# Reading a minibinder interface on a bacterial four-helix bundle

The target is a bacterial four-helix bundle protein, and the binder is an 85-residue minibinder.

Target sequence: MGNFKDLKAWQHARKLAILSKGAIACLPESERYALADQWRRAAYSVALNIAEGASRRGIKDFRKYLDIARSSLHEVEAILDLVAALDYFRPEDLAQIHAVRQECARTVYGLLRRLPDGPRQPGR

Starting binder: EELTDDQLAIKEILQVAAAQLAASEGGGGGDEDDDENIAYIAKVFGVDAKELKKVFKKDPEAKEKLLRAAAEYDEPAFLAVFRSA

The two are predicted to dock like this:
């Protein structure tokens, strides 16, 4: 049967975590327990929440954890913009991470669009 | 055959639902989660969810074949097994 490792979203998230680890190591020591810690937590959260959702019971839990992964992908996007604005990286140094984050986000969003709705606000 | 982006997403959701149903074998808790996954599979293949649940309960061999066909997004194989069960 299927395994969370077969999900394209997870494969992209895994690559995002690996690339993020390398980039984080390049941050100055002053950021070790600040921006570096926040970046690490956000990047790992993407992969771990996709895996958690796929491994639990019920596809509504899958949707719930994909929503968490999506929020973490937005946080990574903000962090990438911030580290460039702080001159820690040249734009070309972040291009691959941006591309992988975007692929991951597209695949997570694709799944969310096709999963059955969780609880919705009253209306229809 | 080449899948559209939407069909690929549906196939991956089917894979997750089928794996979760296979892993829940014999468990007492989580019947509502199983029903949710059964309903999703039934909706995708255009079959009655209550009838699909009956097949899963009474025919473990058919259940295995149905879950495998669902995970492959193989509608002809799925319907053939369902209708013969």
């Amino acid at each position: 049967m299927g395994n969370f490792k077969d999900l394209k979203a997870w494969q992209h998230a895994r690559k995002l975590a690996i690339l993020s680890k390398g980039a984080i190591a390049c941050l100055p020591e002053s950021e070790r327990y600040a921006l570096a810690d926040q970046w690490r937590r956000a990047a790992y959260s993407v992969a771990l929440n996709i895996a958690e959702g796929a491994s639990r019971r019920g596809i509504k839990d899958f949707r719930k954890y994909l929503d968490i992964a999506r929020s973490s992908l937005h946080e990574v996007e903000a962090i990438l913009d911030l580290v460039a604005a702080l001159d820690y990286f040249r734009p070309e140094d972040l291009a691959q991470i941006h591309a992988v984050r975007q692929e991951c986000a597209r695949t997570v969003y694709g799944l969310l669009r096709r999963l059955p709705d969780g609880p919705r606000q009253p209306g229809r | 055959e080449e899948l559209t982006d939407d069909q690929l997403a549906i196939k991956e959701i089917l894979q997750v639902a089928a794996a979760q149903l296979a892993a829940s074998e014999g468990g007492g808790g989580g019947d509502e989660d199983d029903d949710e996954n059964i309903a999703y599979i039934a909706k995708v293949f255009g079959v009655d969810a209550k009838e699909l649940k009956k097949v899963f309960k009474k025919d473990p061999e058919a259940k295995e074949k149905l879950l495998r066909a669902a995970a492959e997004y193989d509608e002809p194989a799925f319907l053939a097994v369902f209708r013969s069960a």

The binder's first helix lies against target L7, L111 and R114 and reaches the loop formed by target R56, R57 and G58. Its second helix meets that loop and the neighbouring target I59 and K60, while its fourth touches target M1.

All structures and binding effects here are predictions from computer-generated interfaces, not measurements. Each step mutates the parent sequence, meaning the best binder so far.

## Step 1: A9H and E12R

In the binder's first helix, A9 rests against target L111 and R114. E12 contacts target L7 and hydrogen-bonds to the backbone of target K8. Is A9H with E12R a predicted upgrade for binding?

Result: No, it is a large predicted downgrade. The variant finds no reliable docking position. Histidine may crowd alanine's space, or arginine may be repelled near target K8.

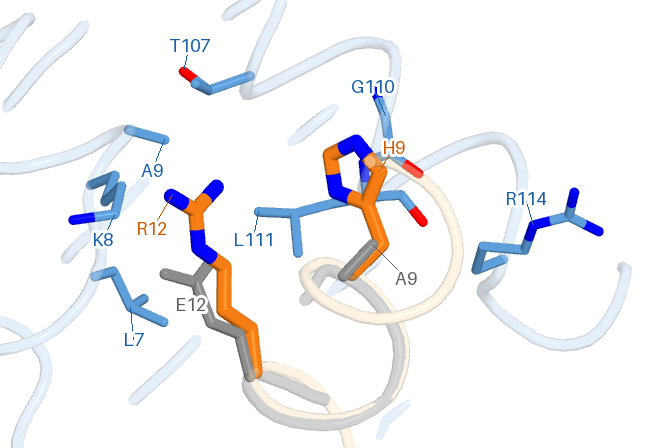
E12R and A9H, laid onto the parent's pose near target L7, K8, L111 and R114, with old side chains gray, new ones orange and target residues blue. These views use one predicted model apiece and draw its polar contacts as dashes; the text follows the consensus of the predictions, so the two can differ.

## Step 2: D6N and E12R

Binder D6, in the first helix, forms salt bridges with target R113 and R114, while E12 lies by target L7 and K8. Does the D6N, E12R variant improve predicted binding?

Result: No, a severe regression is predicted. Again the placement is uncertain. Both mutations remove negative charge beside basic residues, and the recurrence of E12R makes it a suspect without isolating it.

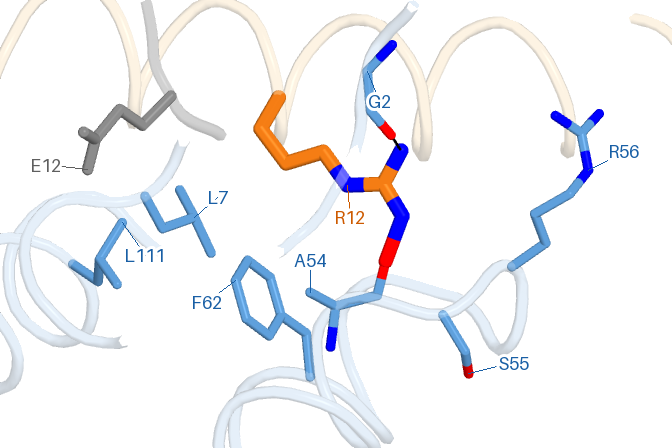
E12R, with target residues including L7, A54, F62 and L111.

## Step 3: Q20E and N37H

Binder Q20, in the first helix, lies along target R56 to G58 and hydrogen-bonds to the backbone of target G53, A54, R56 and G58. Second-helix N37 bonds to the backbone of target I59. After Q20E and N37H, is the binder expected to attach better?

Result: No, it is expected to attach far less well. E20 keeps only contact with target R56, although H37 retains its bond and touches target G58 and I59. Binder V16 loses target L7 and A54. Glutamate may suit backbone carbonyls poorly, or histidine may shift the fit.

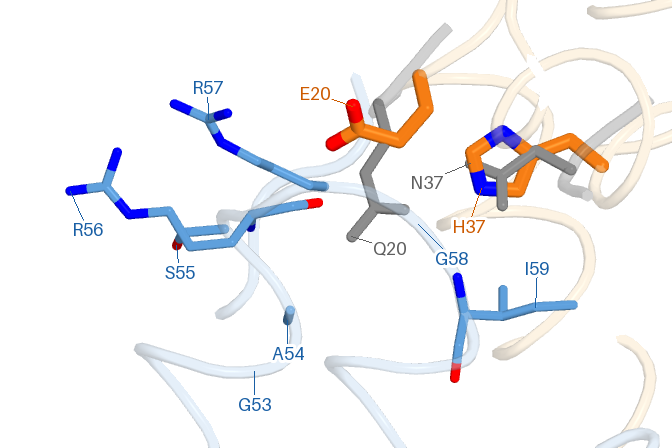
Q20E and N37H beside target G53 through I59.

## Step 4: Q20K and S24D

Binder Q20 holds the target's R56 to G58 loop, and S24, in a binder loop, grazes target R57. Is Q20K with S24D a predicted upgrade?

Result: No, it is a predicted downgrade. K20 keeps backbone bonds to target R56 and G58 but loses those to G53 and A54. D24 still only brushes target R57. A positive charge beside arginines may be the cost.

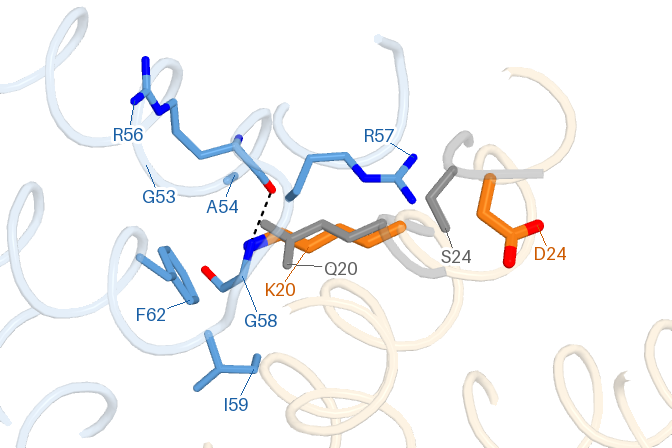
Q20K and S24D near target R56, R57 and G58.

## Step 5: A18I and Q20S

Binder A18, in the first helix, skims target M1, while Q20 bonds to the target backbone around R56. Does the A18I, Q20S variant improve predicted binding?

Result: No, predicted binding is neither better nor worse. I18 has no lasting target contact, and S20 hardly reaches the loop. Binder V16 trades target L7 for G58, and binder A9 loses its packing. The contacts do not explain this tolerance, but glutamine's hydrogen bonds appear dispensable.

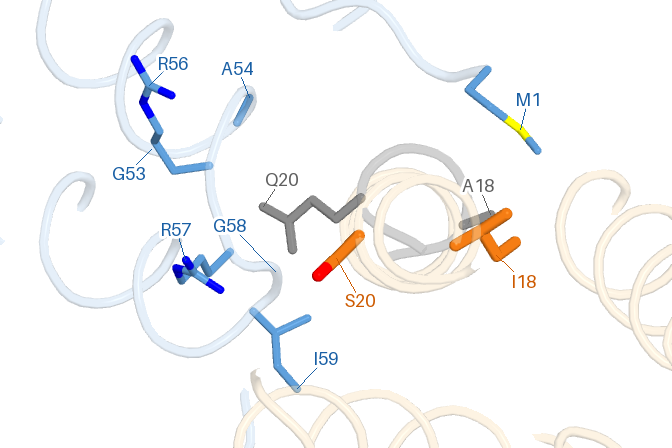
Q20S and A18I, with target M1 and R56 through I59.

## Step 6: A9S and E12N

Binder A9 sits against target L111 and R114, and E12 against target L7 and K8. After A9S and E12N, is the binder expected to attach better?

Result: No, much weaker attachment is expected. S9 keeps alanine's contacts, and N12 still touches target L7 but loses the K8 backbone bond. Binder V16 also loses target L7. Either the missing acid or a hydroxyl against leucine could be responsible.

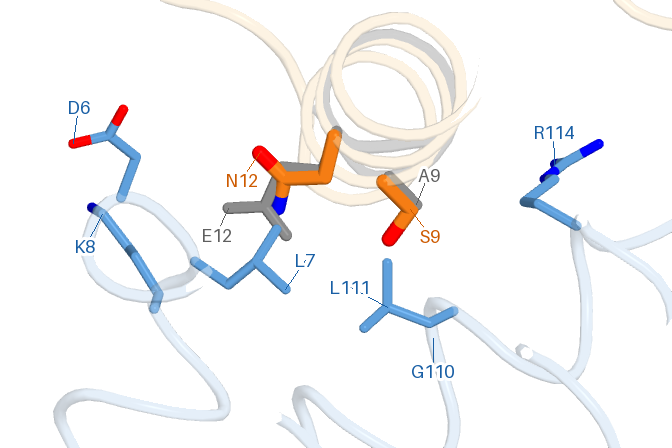
A9S and E12N near target L7, K8, L111 and R114.

## Step 7: Q15L and A18L

In the binder's first helix, Q15 has no consistent target partner and A18 grazes target M1. Is Q15L with A18L a predicted upgrade?

Result: No, it is a predicted downgrade. L15 only brushes target G2, and L18 finds no stable contact. The pair seems to add hydrophobic surface without burying it, though the contacts explain little.

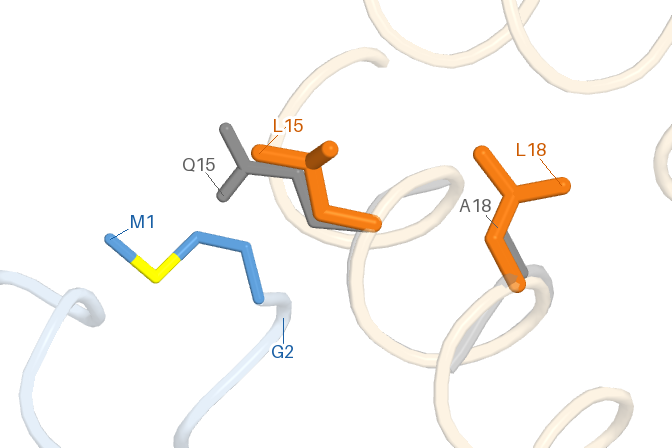
Q15L and A18L, with target M1 and G2.

## Step 8: E36D and Y40F

In the binder's second helix, E36 touches target K60 and bonds to the backbone of target I59 and K60. Y40 contacts target I59 and P116 and bonds to the backbone of target R114. Does the E36D, Y40F variant improve predicted binding?

Result: Yes, an improvement is predicted, and both mutations enter the parent sequence. Those backbone bonds go, but D36 forms a salt bridge with target K60 and F40 stays against target I59. Binder N37 now nestles against target G58 and I59. The charge pair and closer fit may explain the gain, which belongs to the two mutations together.

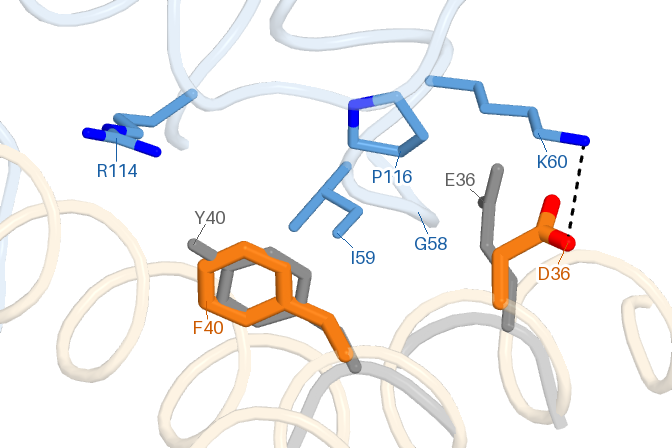
E36D and Y40F near target I59, K60, R114 and P116.

## Step 9: D5E

Binder D5, early in the first helix, forms a salt bridge with target R106. After D5E, is the binder expected to attach better?

Result: No, it is expected to attach about as before, so D5 stays. E5 makes the same salt bridge, suggesting that either acid can reach the flexible arginine.

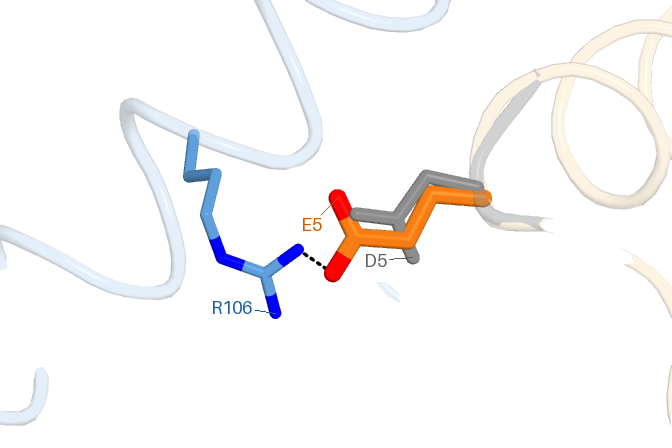
D5E beside target R106.

## Step 10: L8Q and Q15M

In the binder's first helix, L8 only skims target K8, and Q15 lacks a regular partner. Is L8Q with Q15M a predicted upgrade?

Result: Yes, it is a predicted upgrade, and both are carried forward. Q8 settles against target K8, and M15 reaches target G2, N3 and L7. Flexible methionine may fit where leucine did not, and polar glutamine may suit a lysine neighbour, but their contributions are not separated.

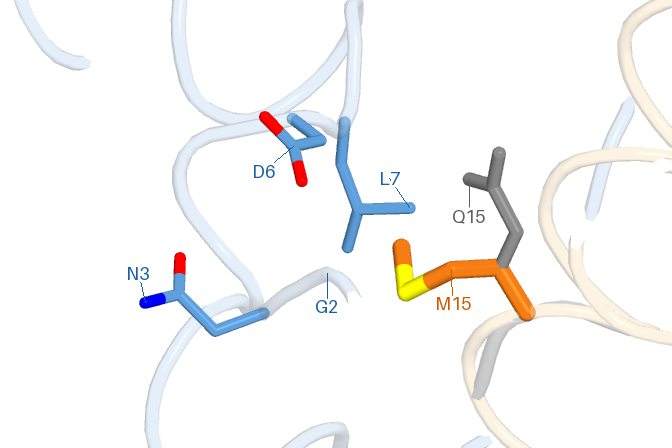
Q15M with target G2, N3, D6 and L7.

## Step 11: I10Q and A17P

In the binder's first helix, I10 leans on target R114, and A17 grazes target I59. Does the I10Q, A17P variant improve predicted binding?

Result: No, a large regression is predicted. Q10 almost leaves target R114. P17 contacts target I59, but binder M15 loses target G2, N3 and L7. Proline may distort the helix, and glutamine may cover the arginine's hydrocarbon stem less well.

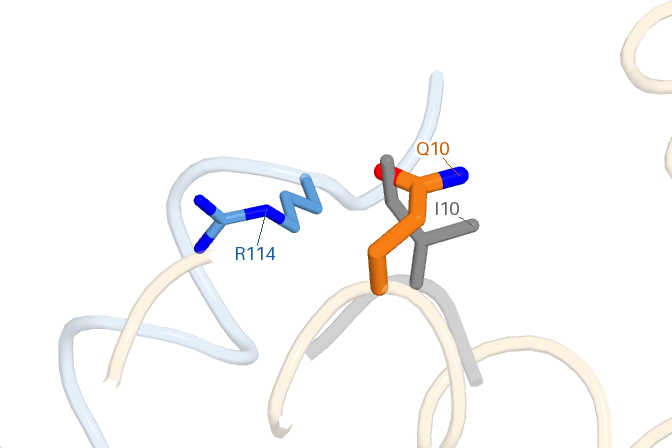
I10Q beside target R114.

## Step 12: A17Q and A71D

Binder A17 lightly touches target I59, and fourth-helix A71 rests on target M1. After A17Q and A71D, is the binder expected to attach better?

Result: No, it is expected to attach much less well. Q17 still only skims target I59, while D71 keeps target M1 and bonds to the backbone of target G2. Binder Q20 loses its bonds to target G53 and I59. The contacts give no clear cause, though larger residues may disturb the binder's own packing.

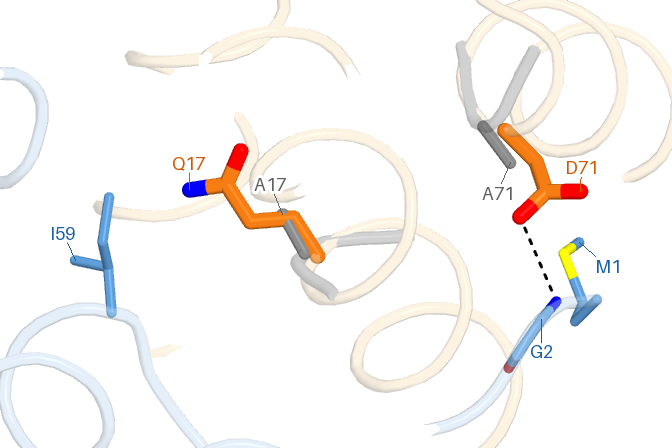
A71D and A17Q, with target M1, G2 and I59.

## Step 13: I13F

Binder I13, midway along the first helix, fits against target L111, R114 and L115. Is I13F a predicted upgrade?

Result: No, it is a steep predicted downgrade. No dependable binding pose emerges. Both residues are hydrophobic, so the ring's size and shape are the likely problem.

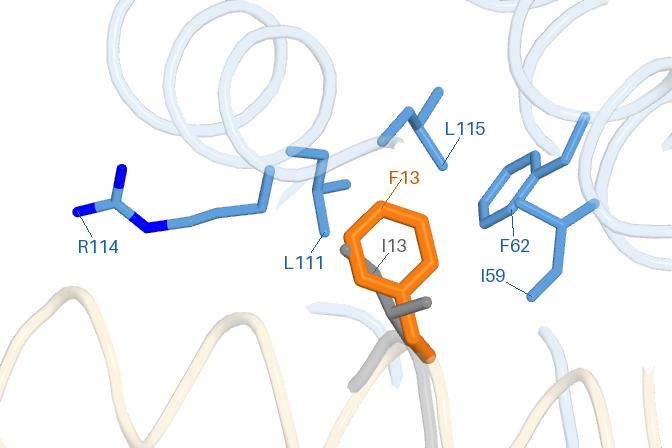
I13F with target I59, F62, L111, R114 and L115.

## Step 14: Q20M

Binder Q20 lies along target R56 to G58 and now bonds to the backbone of target G53, A54, R56, G58 and I59. Does the Q20M variant improve predicted binding?

Result: Yes, an improvement is predicted, and M20 joins the parent sequence. It gives up those bonds and lies along target R56 through I59, while binder N37 gains a bond to the backbone of target R57. A flexible, uncharged chain may follow this loop without the cost of burying a polar group.

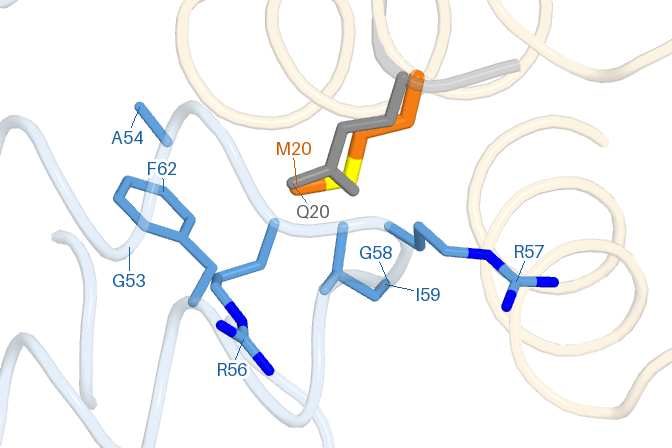
Q20M beside target R56, R57, G58 and I59.

## Step 15: A19L

Binder A19, in the first helix, contacts target M1. After A19L, is the binder expected to attach better?

Result: No, attachment is expected to stay much the same, so A19 remains. L19 extends to target G2 and N3, but extra contact with a probably mobile chain end may be worth little.

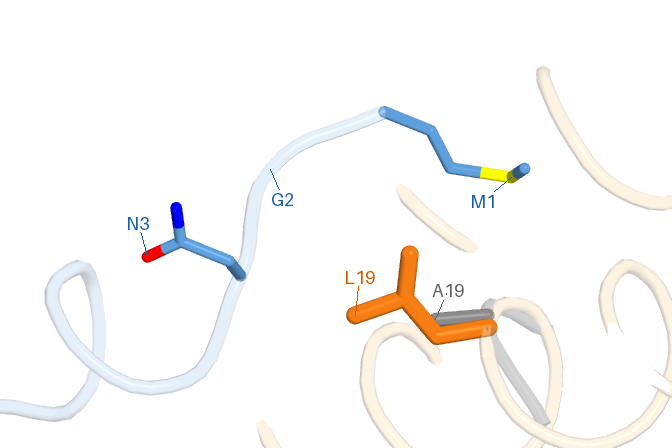
A19L beside target M1, G2 and N3.

## Step 16: M20I

Binder M20 stretches along target R56 through I59. Is M20I a predicted upgrade?

Result: No, it is a major predicted downgrade. I20 keeps target R57 and G58 but loses R56 and I59, and binder D33 loses target G58. Since small serine was tolerated in step 5, branching near the backbone is a likelier cause than short reach alone.

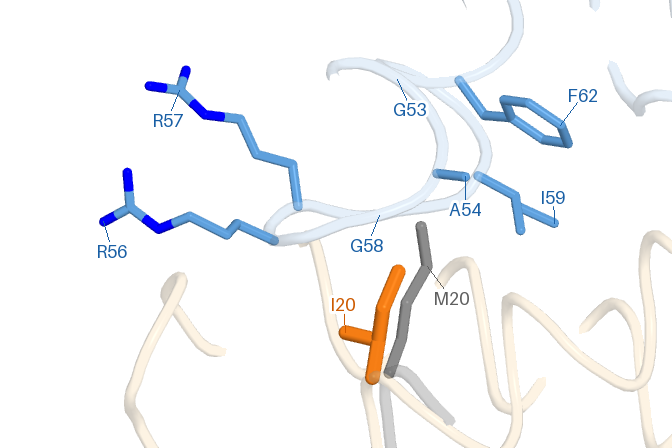
M20I beside target R56, R57, G58 and I59.

## The best design and what the target wants

The best design comes from step 14 and carries L8Q, Q15M, Q20M, E36D and Y40F. It is predicted to bind far better than the start, with a confidently modelled interface.

Final binder: EELTDDQQAIKEILMVAAAMLAASEGGGGGDEDDDDNIAFIAKVFGVDAKELKKVFKKDPEAKEKLLRAAAEYDEPAFLAVFRSA

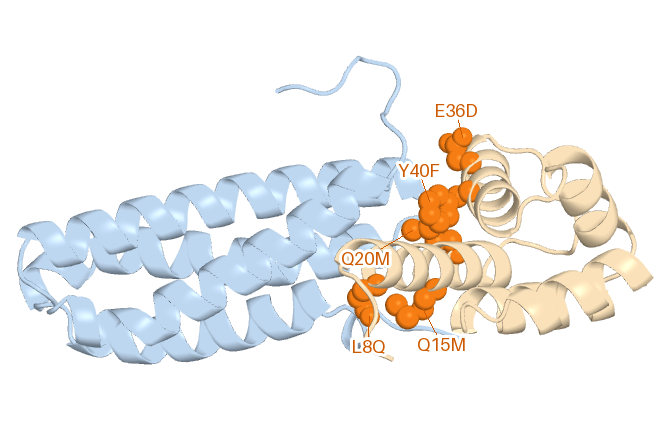
The final complex, with the target pale blue, the binder pale orange and side chains that differ from the start as orange spheres.

The predictions favor a hydrophobic face on the binder's first helix: small A9 against target G110 and L111, I10 on target R114, I13 against target L111 and L115, and V16 against target L7 and F62. Flexible methionines suit binder positions 15, by the target's N-terminus, and 20, along target R56 through I59, where binder D33 and N37 add support.

Around this face, they favor acids opposite basic residues: binder D5 or E5 at target R106, D6 at target R114, E12 near target K8, and D36 at target K60. Binder F40 on target I59 and Q8 on target K8 also belong to the favored design, although each arrived with a partner mutation.

The clearest things to avoid are phenylalanine at binder position 13 and isoleucine at 20. Replacing binder A9, E12 or A17, or putting a charge at 20, also accompanies weaker predicted binding, though only in paired mutations.